Side-chain swaps in a minibinder against urease subunit gamma

This site on urease subunit gamma poses a mixed chemical problem. Its helices expose leucine, methionine and valine beside charged side chains, so a binder must cover greasy surface without stranding charges away from water. The binder here is a helical protein of 92 residues. All structures and binding effects are model predictions, and experiments might show otherwise.

Target sequence: MNLTPREKDKLLISMAAMVARRRLERGVKLNYPEAIALISDFVVEGARDGRPVAELMEAGAHVIGRSQVMEGVAEMIHDVQVEATFPDGTKLVTVHEPIR

Starting binder: SNGSLQILLSIVEAVAKEYFGVPDKKVEEAMELIKNADENNADEVAEQIEELFGDYPKLAKLVAGMVNMYFGGEGPFKSTEEMLDYFEEIQQ

Predicted complex (target, then binder):
């Protein structure tokens, strides 16, 4: 299977988000890659649903709370930048301070 | 890049330990194999993963497929959709 870098990232983010959701359902705290993937997947799926950028930037900061991540993870993540496809085109979404 | 590899490794660790209960030592061995993979040895690493996870054939297929997806080669899956469907079945 020969995937472009973008296709690899998309596949990995989707898989990692599925793992992260199952971990949260079990009460397990997320590590750094899982937290990034879950927030990124929220934005990607929201963009496909046609939610506006401004809404996703705000809502993306409420996907994961500090208590849901391992110690130090919240402080490691200042911004999550996601290139997402909307019905009207591909746009960059930045979620600032996503874990509060 | 380094970020994408960390995501791959995180998935492998979580699935092996939490879904299949693979001993930590064996998971660490698998992760080390993947860290040393590249375009030139991807099929060899995938075969080593299949042998290492011989007692967990579903996990072996998934992780070998992820190695080929990330580093190249033929792999056991025909498409990303097939791999995702397989992954969803494993989670049920």

Every swap is in the binder. Each variant is compared with the parent sequence, the best design so far, and is carried forward only if it improves on it.

Variant 1. Q: Binder loop residue E74 grazes target M1. If E74V were made, would you expect a stronger or weaker binder? A: Neither; predicted binding is comparable. Valine makes no lasting target contact, suggesting that this side chain matters little. Elsewhere, binder E88 meets target M18.

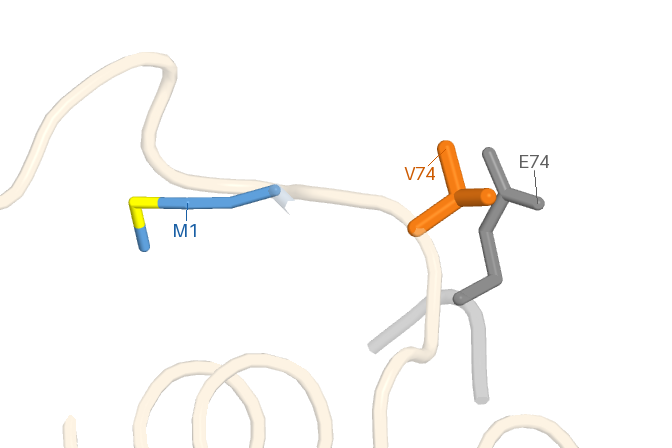
E74V is shown with the old side chain in gray, the new one in orange and target M1 in blue. Each close-up shows one of several predicted models, with close polar atoms joined by dashes; the text counts only contacts that most of the models share.

Variant 2. Q: Y19, in binder helix 1, rests against target R22. Would Y19D likely compromise the binder's hold? A: Unlikely; the hold is predicted to tighten, and the swap is kept. Aspartate forms a salt bridge with R22, which may help in this setting. The side chain of binder Q91 also engages that arginine, while binder G73 loses its backbone hydrogen bond to target M1.

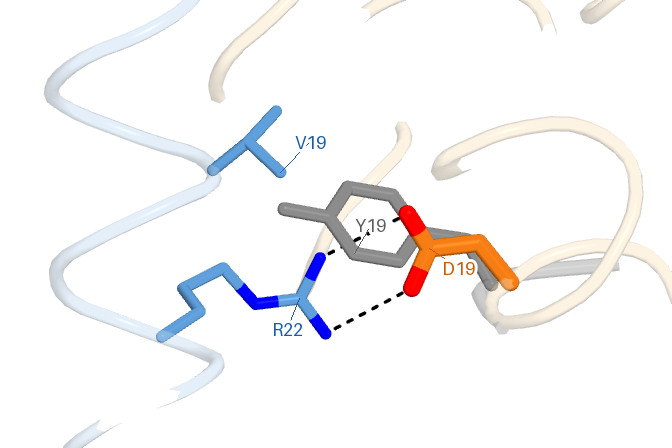
Y19D is shown with target V19 and R22.

Variant 3. Q: S4, in helix 1, hydrogen-bonds to target D9. Does S4T affect binding? A: It doesn't appear to in the model. Threonine leans on D9 without the hydrogen bond, so that bond seems replaceable.

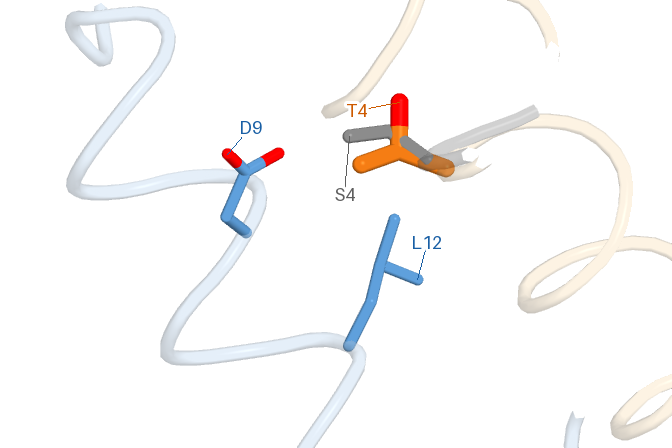
S4T appears beside target D9 and L12.

Variant 4. Q: Loop residue F77 only brushes target M1. Say we engineered F77G into the binder: gain, loss, or no real change? A: A large predicted loss. Glycine has no stable target contact, and binder T80 parts from target L3. These small changes hardly explain the drop; perhaps the ring supports the loop's shape and flexible glycine cannot.

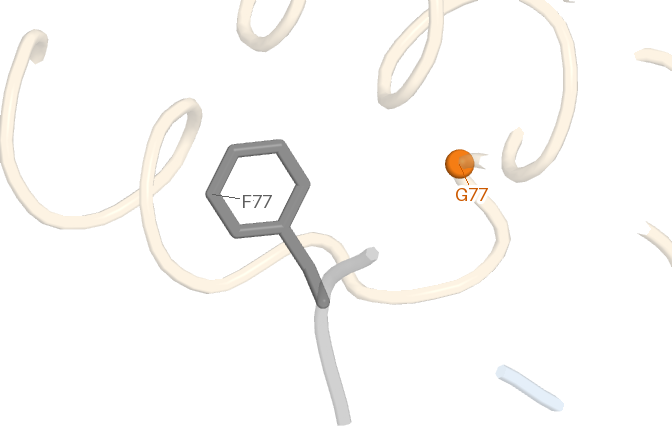
F77G is shown with the old binder laid onto the new pose.

Variant 5. Q: G3, in helix 1, has no lasting contact with the target. Is the G3L variant a stronger or weaker binder than the parent sequence? A: Stronger, by prediction, and it becomes the parent. Leucine lies against target Y32, binder Q6 meets target P33, and binder S10 hydrogen-bonds to target N31 and E34. Leucine probably adds nonpolar coverage and may also steady the helix.

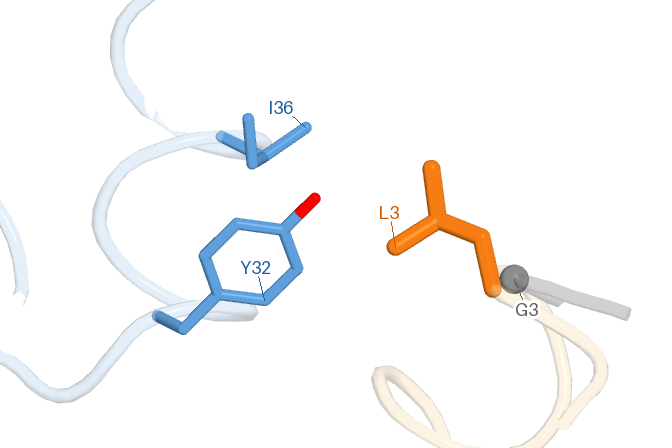
G3L is shown with target Y32 and I36.

Variant 6. Q: E88, in helix 5, touches target M18. True or false: E88D would boost affinity. A: False; predicted affinity stays level. The shorter acid still reaches M18, which may be why, and binder M83 picks up target M15.

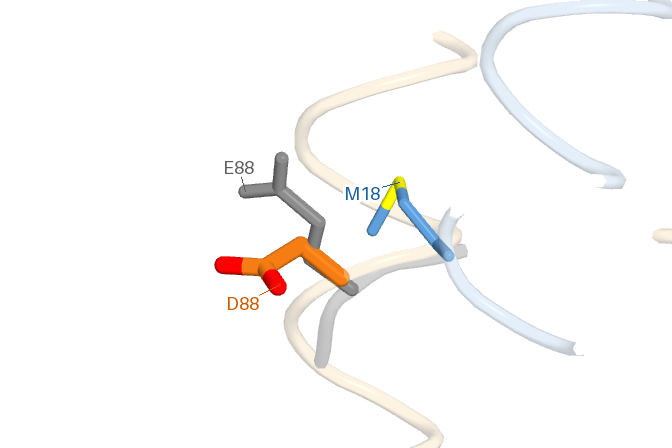
E88D appears beside target M18.

Variant 7. Q: Binder D19 forms the salt bridge with target R22. If D19Y restored the tyrosine, would you expect a stronger or weaker binder? A: Neither; computed binding is comparable, and D19 stays. Tyrosine again rests on R22. Aspartate's earlier advantage seems to depend on the surrounding sequence, which now includes G3L, though the contacts do not show why.

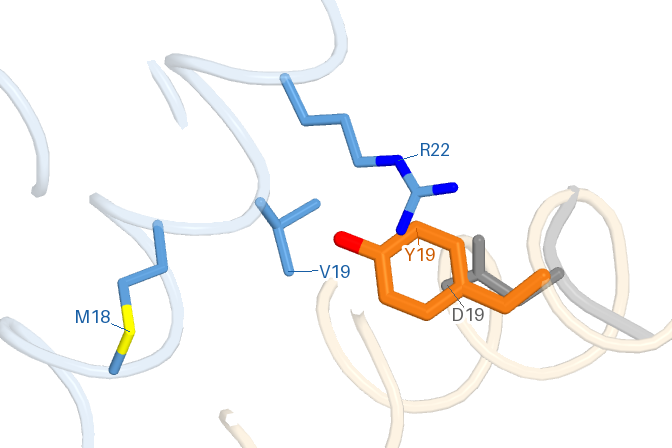
D19Y is shown with target M18, V19 and R22.

Variant 8. Q: Q91, in helix 5, lies against target R22 and hydrogen-bonds to it. Would Q91L likely compromise the hold? A: Unlikely; the modelled hold tightens, and the swap joins the parent sequence. Leucine contacts target M18 and R22, while its backbone hydrogen-bonds to R22. A nonpolar side chain plausibly suits methionine and the arginine's carbon stem. Binder S10 loses its hydrogen bonds to target N31 and E34.

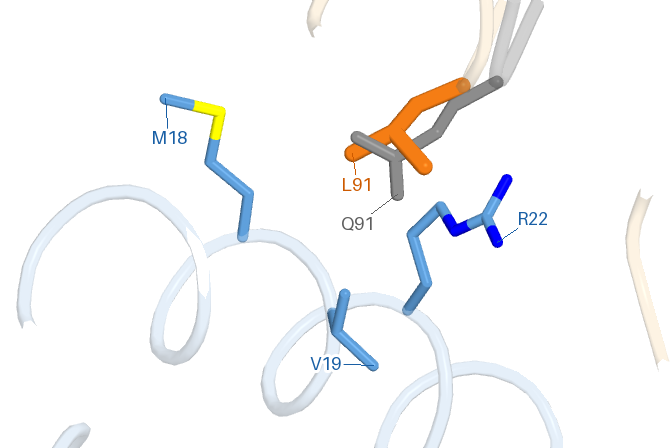
Q91L appears among target M18, V19 and R22.

Variant 9. Q: F87, in helix 5, covers target M15, M18 and V19. Tell me whether F87H affects binding. A: The prediction suggests not. Histidine keeps M15 and M18 and hydrogen-bonds to the M15 backbone, perhaps offsetting lost nonpolar contact. Binder L91 takes over target V19, and binder E88 leaves target M18.

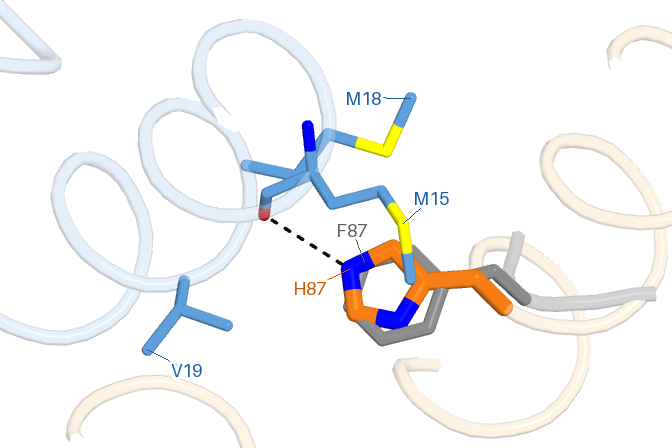
F87H is shown with target M15, M18 and V19.

Variant 10. Q: In the current parent sequence, loop residue E74 shares a backbone-to-backbone hydrogen bond with target M1. Say we introduced E74D: gain, loss, or no real change? A: No real change is predicted. Aspartate has no persistent target contact, so that bond appears dispensable.

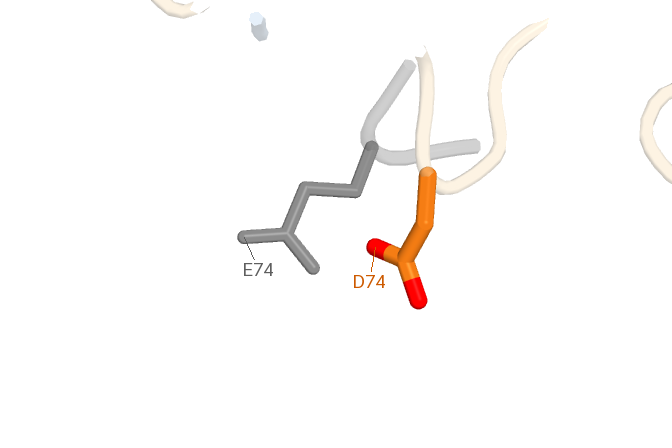
E74D is shown with no target residue close enough to draw.

Variant 11. Q: Binder L3 now sits against target I36, A30 in helix 2 has no regular target partner, and M69 in helix 4 nestles among target M1, L3, K8, L11 and L12. Is L3E/A30V/M69F stronger or weaker than the parent sequence? A: Far weaker, by prediction. Glutamate only skims target Y32 and I36, valine stays off the target, and phenylalanine keeps methionine's partners. Binder I7 loses target P33. A charge beside nonpolar surface or a crowded ring could be responsible, but no swap is isolated.

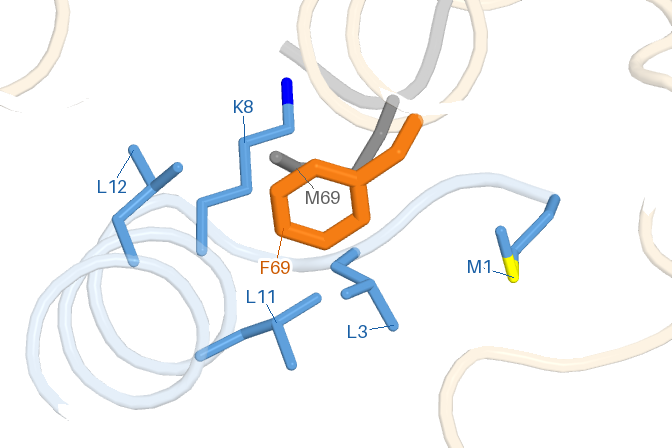
M69F appears among target M1, L3, K8, L11 and L12.

Variant 12. Q: In helix 4, L62 grazes target M15, while Y70 lies on target L12 and makes a backbone hydrogen bond to target K8. Binder L91 contacts target M18 and R22. True or false: L62I/Y70G/L91M would boost affinity. A: False; predicted affinity goes down. Isoleucine settles on M15 and methionine adds target V19, but glycine scarcely reaches K8, and binder M83 loses target M1. Removing the ring from L12 is a plausible cause, although the swaps come together.

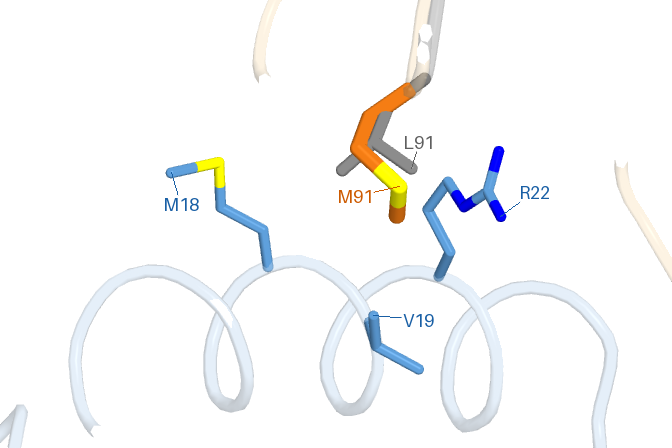
L91M is shown with target M18, V19 and R22.

Variant 13. Q: Binder Y70 engages target K8 and L12. If Y70F were made, would you expect a stronger or weaker binder? A: Neither; modelled binding is comparable. Phenylalanine preserves both interactions, so the hydroxyl seems unnecessary. Binder M83 again loses target M1, here without evident cost.

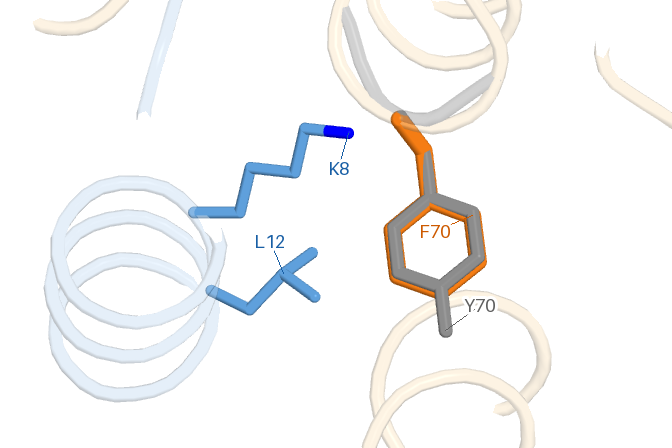
Y70F appears beside target K8 and L12.

Variant 14. Q: Loop residue K78 lightly brushes target M1. Would K78Y likely compromise the hold? A: Unlikely; the predicted hold stays the same. Tyrosine also just brushes M1, probably too peripherally for its chemistry to matter.

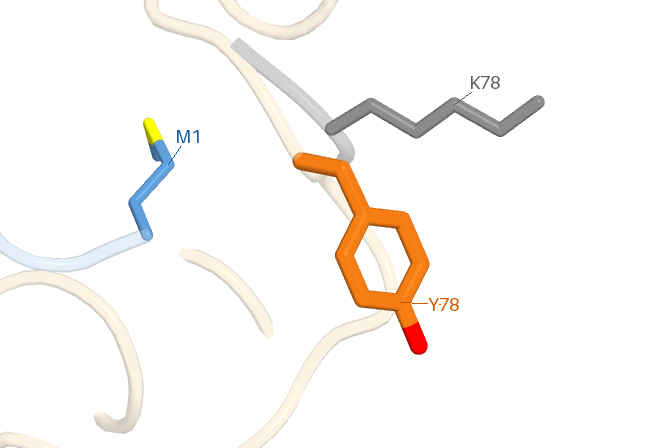
K78Y is shown with target M1.

Variant 15. Q: In helix 1, E18 forms salt bridges with target R23 and R26, and D19 with target R22. Binder F87 covers target M15, M18 and V19. Does E18D/D19Y/F87H affect binding? A: It seems to: predicted binding improves, and all three swaps are kept. D18 retains the bridges, while Y19 only grazes R22 and R26. H87 contacts M15 and M18 and hydrogen-bonds to the M15 backbone, and binder L91 gains target V19. D19Y and F87H are each neutral in earlier variants, so the shorter acid or the combination may matter, but E18D is not tested alone.

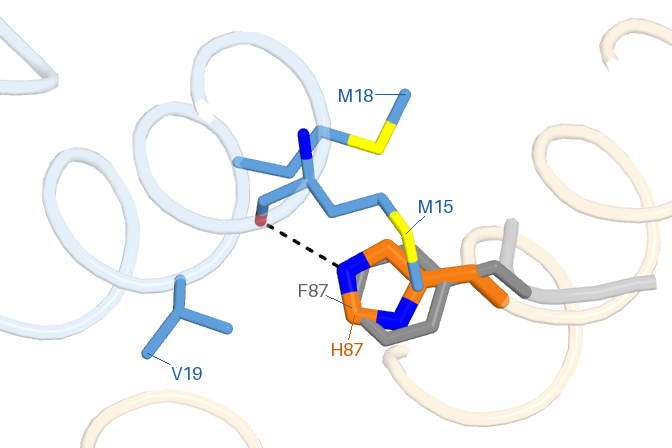
F87H appears among target M15, M18 and V19.

Variant 16. Q: I11, in helix 1, presses against target L12, M15 and A16. Say we engineered in I11V: gain, loss, or no real change? A: No real change in computed binding. Valine keeps M15 and A16 but loses L12, perhaps tolerably because binder I7 and L8 also cover it.

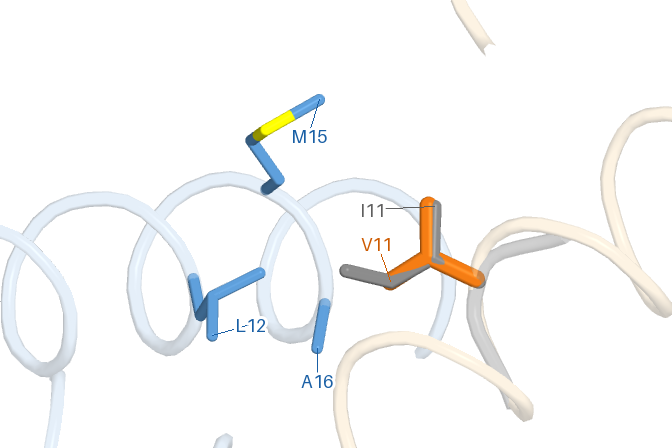
I11V is shown with target L12, M15 and A16.

Variant 17. Q: Binder L91 spans target M18, V19 and R22. Is the L91M variant stronger or weaker than the parent sequence? A: Neither; it is predicted to be about on par. Methionine keeps the same partners, suggesting that either nonpolar side chain serves. Binder L84 adds target S14 and M18.

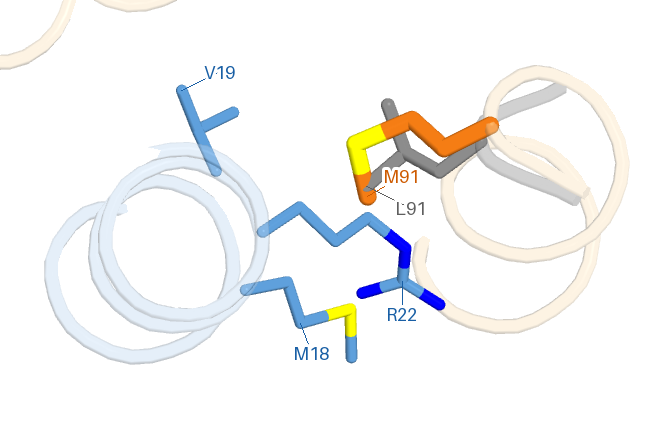
L91M appears among target M18, V19 and R22.

The best design overall is variant 15, predicted to bind far better than the start. It carries G3L/E18D/F87H/Q91L, with position 19 back at tyrosine.

Final binder: SNLSLQILLSIVEAVAKDYFGVPDKKVEEAMELIKNADENNADEVAEQIEELFGDYPKLAKLVAGMVNMYFGGEGPFKSTEEMLDYHEEILQ

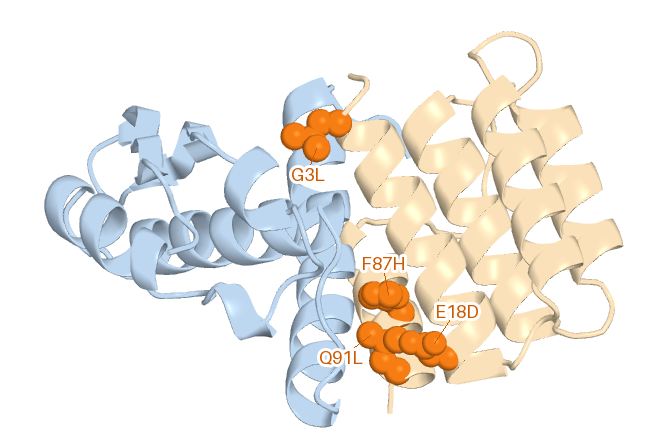
The final complex shows the target in pale blue, the binder in pale orange and side chains that differ from the start as orange spheres.

The predictions favor a broad nonpolar face. Binder I7, L8, I11, M66, M69, Y70, T80, M83 and L84 cover the target surface around L3, L11, L12 and M15, with valine tolerated at binder position 11 and phenylalanine at 70. At the edges, they favor leucine at position 3, near target Y32 and I36, and leucine or methionine at 91, against target M18, V19 and R22. The best design pairs aspartate at 18, facing target R23 and R26, with histidine at 87, bonded to the target M15 backbone. An acid at 19 helps only in some settings.

The predictions argue against glycine at binder position 77, despite that residue's slight target contact. Less certainly, since these swaps come in combinations, they also discourage glycine at 70, glutamate at 3 and phenylalanine at 69.